The target is a polymer-forming cytoskeletal protein from Caudoviricetes.

Target sequence: MTSIDSYVQEAGTIDDNVNVVDGGSLVLGGMITGTLVVHQGGNATVNGMVSHLHVLSGGSAELAGTCTGTVTNEGNLRVVGVVSGSLTTAEGAHTSIAAGAIVDGRRH

Starting binder sequence: DEEVTFEEQIEKFVKIQIKLYPKEAKKIRKIFKKVSKKYEKKLAKLEGGGGEEEEKVVKELFFKLFKELQKLYKKMEKQ

Predicted starting complex, target first:
């Protein structure tokens, strides 16, 4: 279990789940083998790879890299890269999918 | 919207890596070809009929590919 509550740039591999909490800001060039959870007040930019991404209400993320599993968005999410699994957006949440992004086996 | 294959998803991933590190494009492509060749026979044996097993092999390919790329990126940091 890893919690991020400040500005962090991570280029290595984290073999765990990662939580970006209020005040945290993650720029991931590396890999998270578990689930990246972005809580209220947290921000993440994924240029590398995560297995699963969960953006909670009040959280914000940009997925420019790859999520090999599922994405669940209850906050604000921009998808530029690849989501190999499903992407689910809760009521009240906002997901923006850039032209050319691949989500759930479909190119947008 | 257009359906894409797992190969197309991996190609998008590789293009993303090249966009991030354009000076390393040749090395990134070389690593992609090397890693993909290791999994070529496994994927051919499944021939799309493996379902869950095929998905596991593709995820292993993504994982291995990115691990090899991280080795390249780590060398760049030390120069």
């Amino acid at each position: 279990m890893t919690s991020i509550d400040s500005y962090v740039q991570e280029a290595g591999t984290i073999d765990d789940n990662v939580n970006v909490v209020d005040g945290g800001s993650l720029v991931l060039g590396g890999m998270i083998t578990g689930t990246l959870v972005v809580h209220q007040g947290g921000n993440a930019t994924v240029n590398g790879m995560v297995s699963h991404l969960h953006v909670l209400s009040g959280g914000s993320a940009e997925l420019a890299g790859t999520c090999t599993g599922t994405v669940t968005n209850e906050g604000n999410l921009r998808v530029v890269g690849v989501v190999s699994g499903s992407l689910t957006t809760a009521e009240g949440a906002h997901t923006s999918i850039a032209a050319g992004a691949i989500v759930d086996g479909r190119r947008h | 919207d257009e359906e894409v294959t797992f190969e197309e998803q991996i190609e998008k991933f590789v293009k993303i890596q090249i966009k991030l590190y354009p000076k390393e494009a040749k090395k990134i492509r070389k690593i992609f070809k090397k890693v993909s060749k290791k999994y070529e026979k496994k994927l051919a044996k499944l021939e799309g009929g493996g379902g869950e097993e095929e998905e596991k092999v593709v995820k292993e390919l993504f994982f291995k590919l990115f691990k090899e790329l991280q080795k390249l990126y780590k060398k760049m940091e030390k120069q």

All structures and effects described here come from computed predictions of the interface, not from measurements.

What happens when the starting binder receives E3P, Q9E and K67S? The variant is predicted to bind more tightly and becomes the parent sequence, the best so far and the basis for further substitutions. In helix 1, Glu9 keeps glutamine's hydrogen bond to target Ser84 and its contact with Ile102, while Pro3 remains peripheral. In helix 3, Ser67 loses touch with target Met31, and binder Phe63 gains contacts with Met49 and Thr68. No single substitution can be credited.

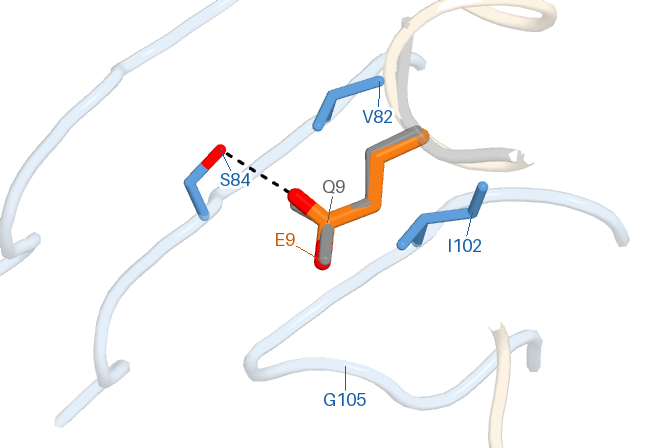
Q9E is shown near target Val82, Ser84, Ile102 and Gly105, with the old side chain gray, the new one orange and the target's residues blue. In every panel, a dashed line is a polar contact in that particular model; the text follows the consensus of the predictions, so the two can differ.

How does L20I with F66R compare? This variant is expected to be a much weaker binder, so the parent sequence stays. Binder Leu20 only grazed target Asn47, but Phe66 lay against Gly30, Met31, Gly48 and Met49. The variant has no reliable placement, though a charged arginine plausibly suits that nonpolar patch poorly.

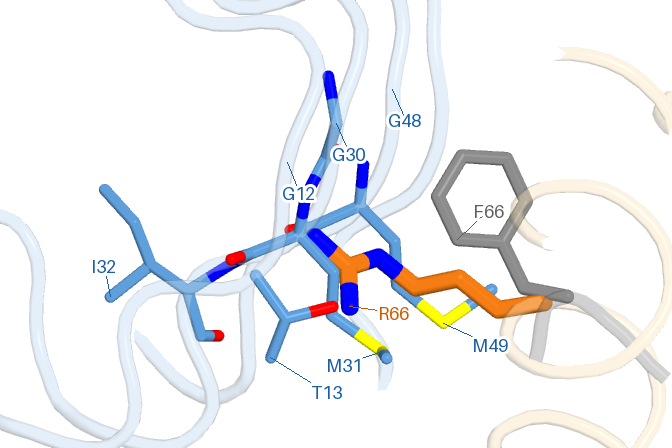
F66R is overlaid on the earlier design's pose, near target Gly30, Met31, Gly48 and Met49.

What does E2A do in the binder's N-terminal loop? It is predicted to bind worse and is dropped. Alanine retains the backbone hydrogen bond to target Arg107. Binder Asp1 loses contact with target His108 while Glu9 gains one with Val82, changes that do not clearly explain the result.

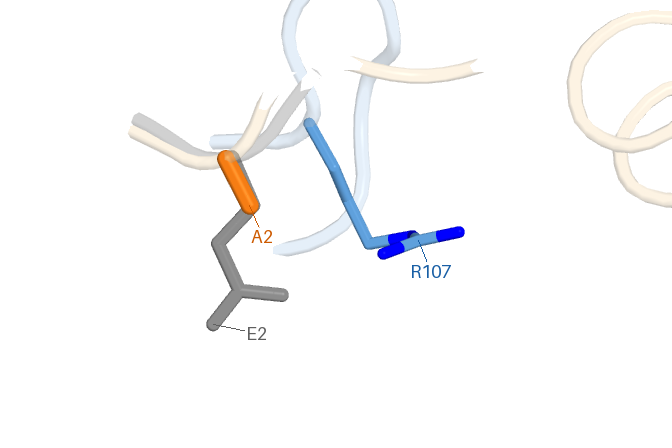
E2A is shown beside target Arg107.

What follows from adding a hydroxyl with F66Y? The modelled interface deteriorates sharply, and Phe66 stays. Tyrosine keeps the ring's contacts and adds hydrogen bonds to the backbone of target Gly29 and Gly30. Those bonds may not repay the cost of fitting a polar group into a snug site.

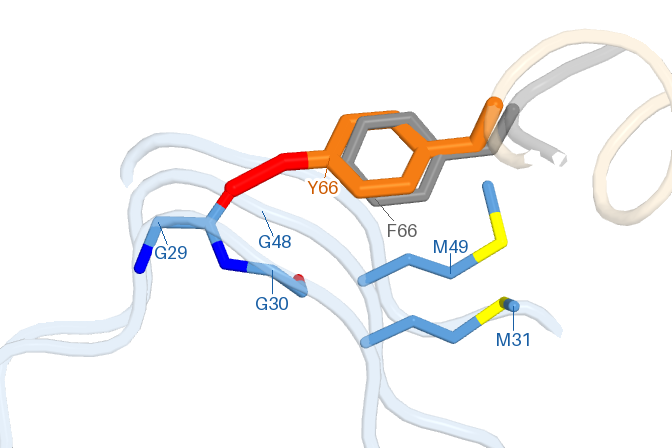
F66Y is shown with target Gly29, Gly30, Met31, Gly48 and Met49.

How does E77L, at the end of helix 3, fare? The variant is predicted to bind more weakly and is set aside. Glutamate just brushed target Ala11, and leucine finds no lasting partner. Binder Val4 gains contact with target Arg106, but the contacts offer no clear cause for the decline.

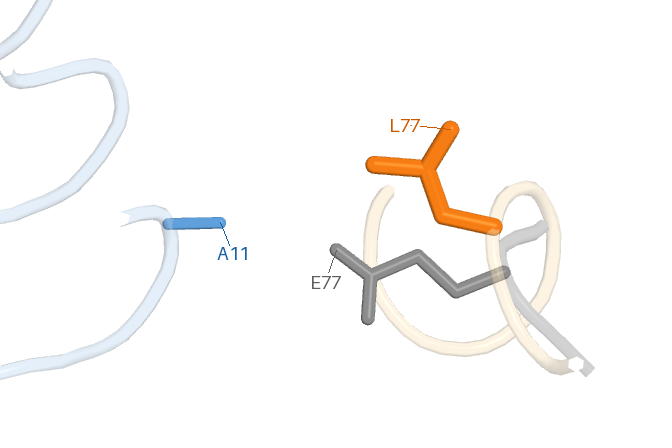
E77L is shown near target Ala11.

What is the effect of F63Q? A weaker binder is expected, so Phe63 remains. Its ring spanned target Met31, Thr33, Met49, Ser51 and Thr68, whereas glutamine only skims Met49 and Ser51. Binder Phe13 and Tyr-sized neighbor Phe62 also lose Met49, although Phe13 gains Thr66. The aromatic side chains probably cover this methionine as a group.

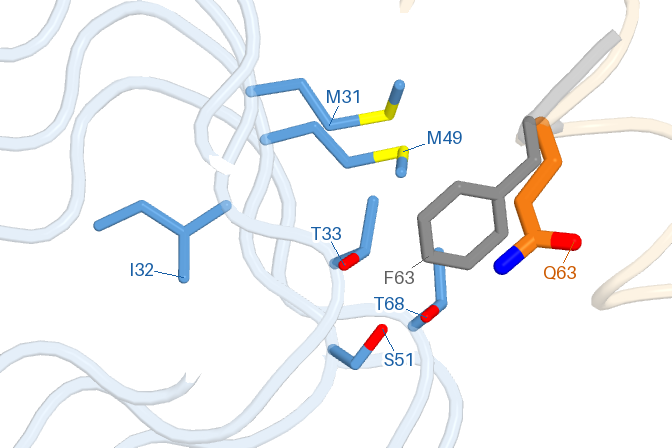
F63Q is shown with target Met31, Thr33, Met49, Ser51 and Thr68.

What about V4Y in the N-terminal loop? It is predicted to bind far worse and is discarded. Valine nestled against target Ile102, Gly105 and Arg107, with a backbone hydrogen bond to Gly105. Tyrosine may be too bulky for this arrangement, though the variant's position on the target is uncertain.

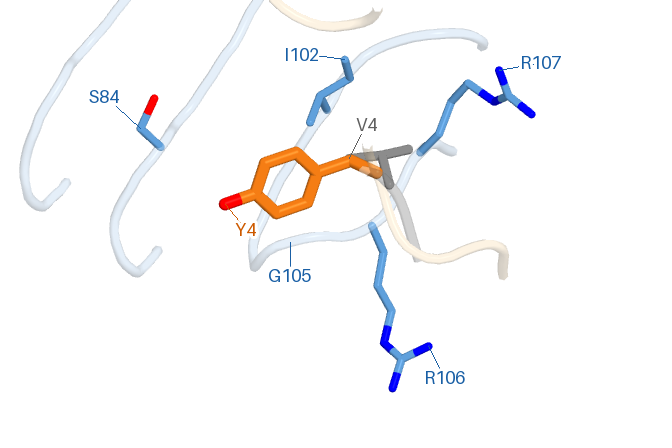
V4Y is shown near target Ile102, Gly105, Arg106 and Arg107.

How do E2I and F62Y work together? The modelled interface improves, and the parent sequence takes on both. Ile2 preserves the backbone bond to target Arg107, and Tyr62, like phenylalanine, rests on Met49, Thr66 and Thr68. Binder Glu9 gains target Val82 and Phe13 gains Thr66, while Phe63 loses Thr68. Isoleucine may favor an extended backbone, and threonines are reasonable neighbors for a hydroxyl, but neither substitution is tested alone.

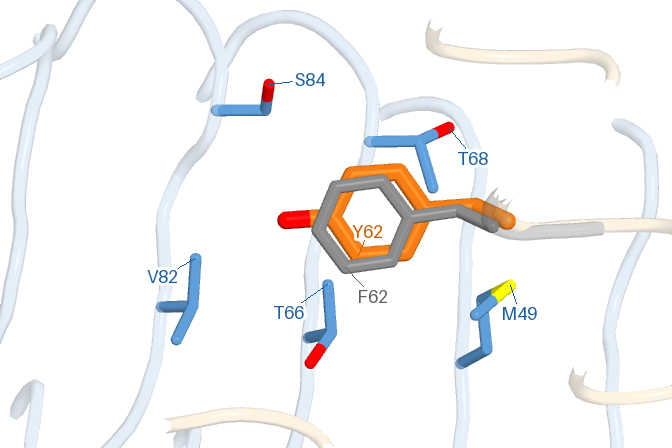
F62Y is shown with target Met49, Thr66 and Thr68.

What comes of P3K with F63E? The variant is predicted to bind much more weakly and is not kept. Binder Pro3 had been touching target Arg106, and Phe63 covered Met31 and Met49. No dependable complex emerges. A charge against the methionines is a likely liability, consistent with F63Q, but lysine near Arg106 could contribute too.

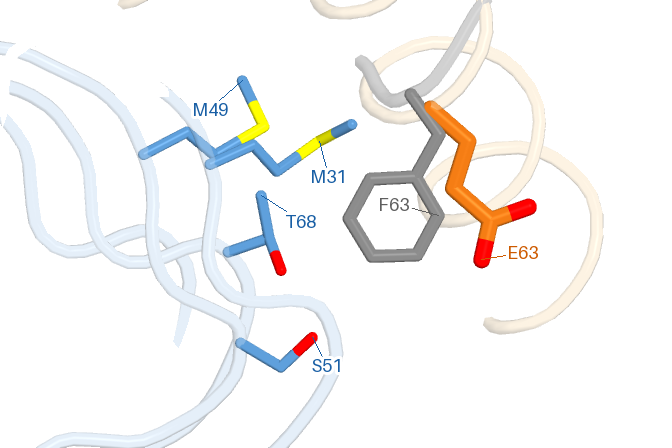
F63E is superimposed on the earlier design's pose, near target Met31, Met49, Ser51 and Thr68.

How does helix 1 respond to E9Y and K12S? A far weaker binder is expected, and the parent sequence stands. Glu9 hydrogen-bonded to target Ser84, while Lys12 stretched across Gly81, Val82 and Ile102 and bonded to the Gly100 backbone. The new arrangement is unresolved, but tyrosine could crowd the first site, and serine is probably too short for the second.

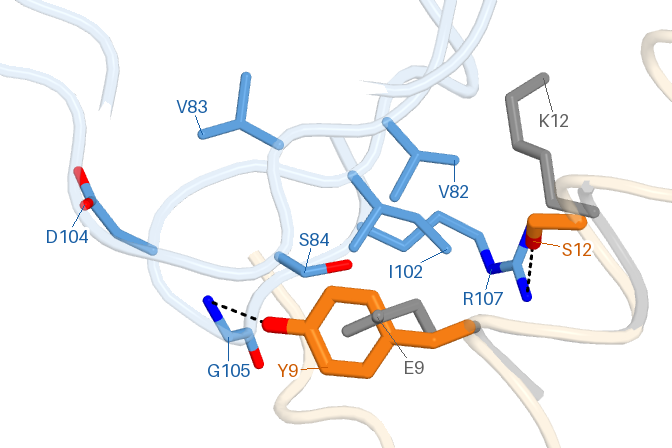
E9Y and K12S are shown near target Val82, Ser84 and Ile102.

What results from combining D1H, V4Y and K12Q? The modelled interface deteriorates greatly, and none is retained. The substitutions remove binder Asp1, which formed a salt bridge with target Arg106, along with the compact Val4 and the charged Lys12. The model cannot place this variant with confidence. V4Y was very damaging alone, so little can be concluded about the other two.

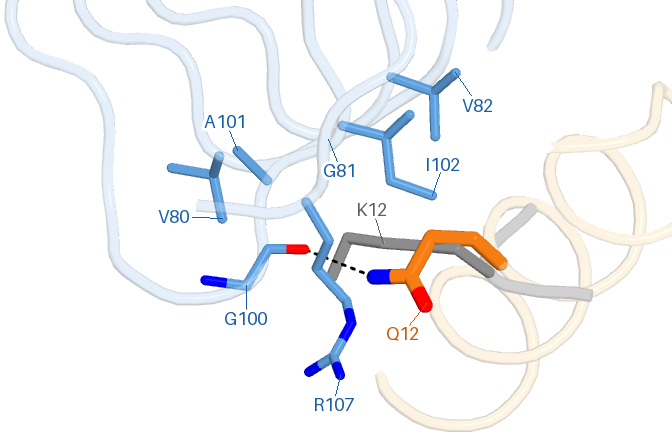
K12Q is shown near target Gly81, Val82, Gly100, Ala101 and Ile102.

Where do P3D, E9S and I16L lead? The variant is predicted to bind much worse and is left behind. Ser9 still touches target Ile102 but loses Val82 and Ser84, while Leu16 keeps isoleucine's contact with Gly81. Asp3 makes only glancing contact with target Arg106, and binder Asp1 loses its salt bridge there. New contacts from binder Gln17 and Leu20 to target Asn47 apparently cannot compensate.

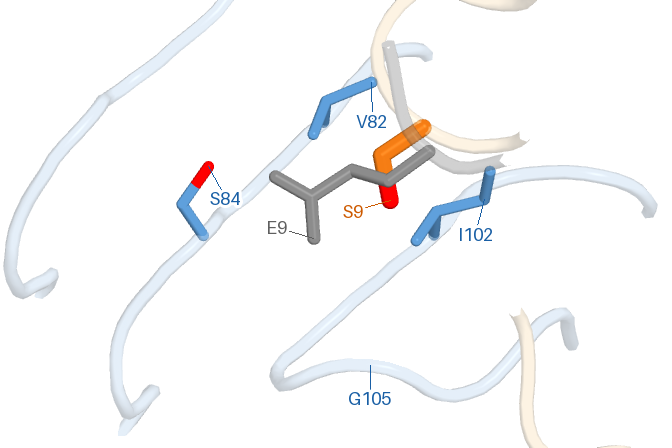
E9S is shown with target Val82, Ser84, Ile102 and Gly105.

What do D1E, K59Q and F66W bring? This combination is predicted to bind more weakly, leaving the parent sequence unchanged. Glu1 keeps the salt bridge with target Arg106 but loses a backbone hydrogen bond, and the previously marginal position 59 now bonds to Thr68. Trp66 gives up target Gly48 and bonds to Thr13, while binder Gln70 loses its Thr13 bond and Phe63 loses Met49. The larger ring may disturb its neighbors, though its effect is not isolated.

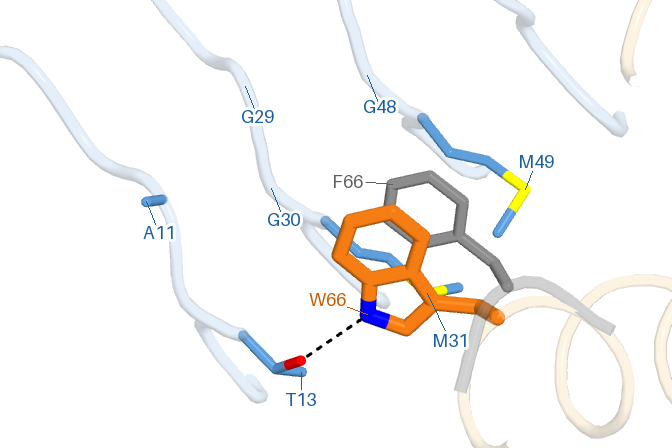
F66W is shown with target Thr13, Gly30, Met31, Gly48 and Met49.

What does V58R do in helix 3? It is predicted to bind better, and Arg58 joins the parent sequence. Valine lay at the fringe of target Ser84, and arginine makes no persistent contact, so direct interactions do not explain the gain. Arginine's greater preference for helices is one possible reason.

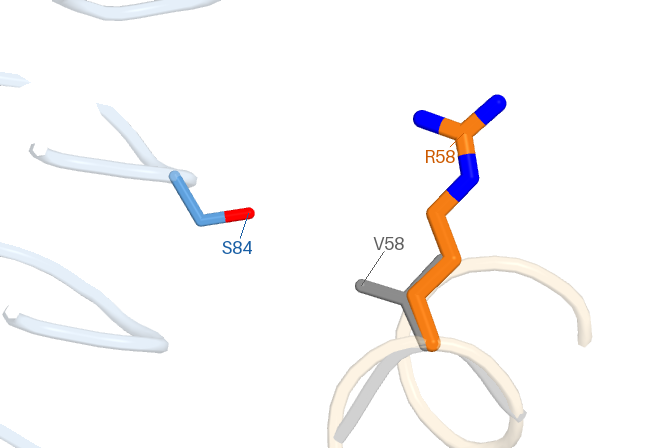
V58R is shown near target Ser84.

How does D1N with F13A turn out? Predicted binding is about the same, and neither is adopted. Asn1 trades the salt bridge for hydrogen bonds to target Arg106 and His108. Ala13 loses phenylalanine's contact with target Met49, as does binder Tyr62. Binder Gln17 and Leu20 now reach target Asn47, perhaps offsetting the losses.

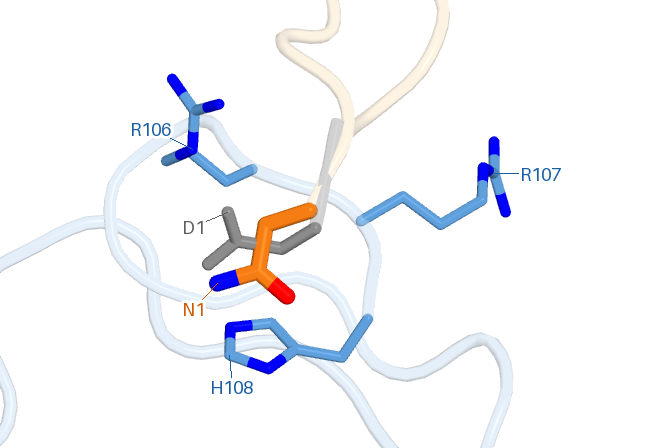
D1N is shown with target Arg106, Arg107 and His108.

What happens with V4D, L20M and Q70R? The variant is expected to be a much weaker binder and is rejected. Binder Leu20 was peripheral, but Val4 sat against target Ile102, and Gln70 hydrogen-bonded to Thr13 and the Ala11 backbone. Charges at those two binder positions could be disruptive, but without a trustworthy pose the cause remains open.

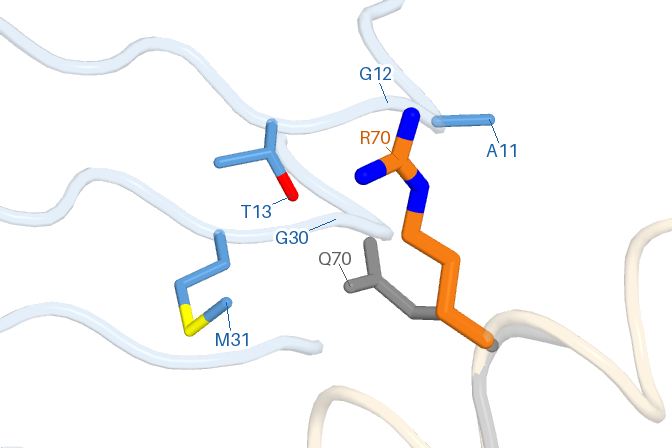
Q70R is laid onto the earlier design's pose, near target Ala11, Gly12 and Thr13.

What does D1N do alone? The modelled interface is essentially as good as before, and Asp1 stays. Asparagine still touches target Arg106 and His108, and a hydrogen bond to His108 replaces the salt bridge. The charge therefore seems dispensable, and by inference F13A also had little net effect in the earlier pair.

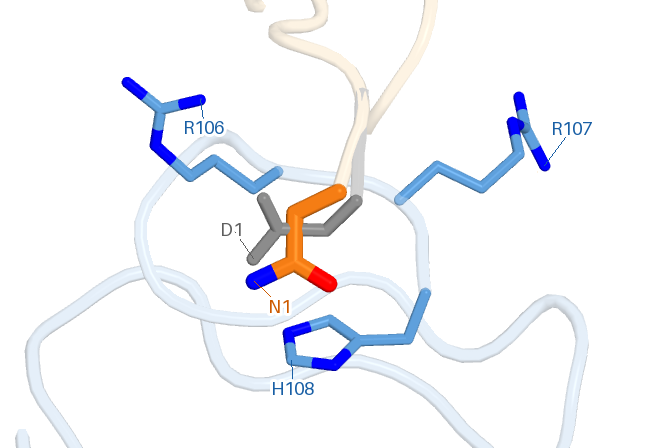
D1N is shown alongside target Arg106, Arg107 and His108.

How do E9D and L20F compare with the parent sequence? They are predicted to bind far more weakly and are not carried forward. Binder Glu9 reached target Val82, Ser84 and Ile102, while Leu20 scarcely met Asn47. The variant's placement is unclear: aspartate may fall short of Ser84, or the added ring may interfere.

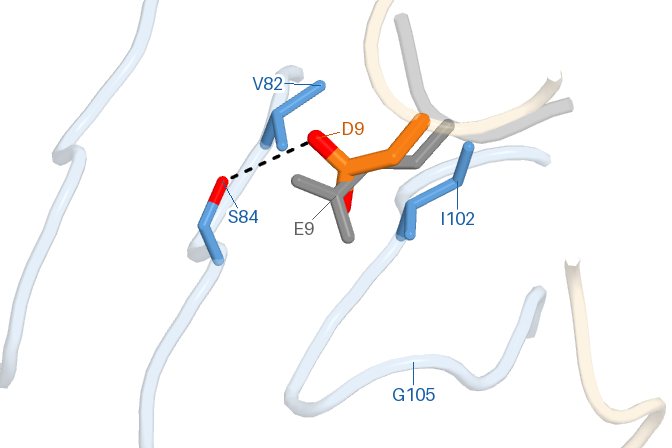
E9D is shown near target Val82, Ser84, Ile102 and Gly105.

The best design overall carries E2I, E3P, Q9E, V58R, F62Y and K67S. It has a confidently modelled interface and is predicted to bind far more tightly than the starting binder.

Final binder sequence: DIPVTFEEEIEKFVKIQIKLYPKEAKKIRKIFKKVSKKYEKKLAKLEGGGGEEEEKVRKELYFKLFSELQKLYKKMEKQ

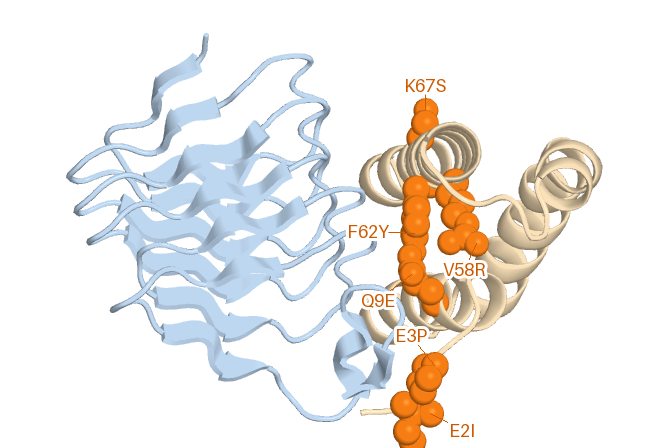
The final complex is shown with the target pale blue, the binder pale orange and the side chains that differ from the start as orange spheres.

For this target, the predictions favor aromatic cover from helix 3 over Met31, Met49 and the nearby glycines. That means phenylalanine at binder positions 63 and 66, with Tyr62 beside target Thr66 and Thr68, and Gln70 bonding to target Thr13. Polar or charged replacements at 63 and 66 are best avoided, even when they add hydrogen bonds.

Around target Val82 and Ile102, the favored designs use long side chains with polar tips: binder Glu9 reaches target Ser84, and Lys12 reaches the Gly100 backbone. Shortening these residues accompanies large predicted losses, though always alongside other substitutions. In the N-terminal loop, the predictions favor backbone pairing with target Gly105 and Arg107, with a compact, nonpolar Val4 rather than a bulky ring, and isoleucine rather than alanine at position 2. Binder positions 1 and 13 appear more forgiving, while the gain from Arg58 suggests that residues without steady target contacts also matter.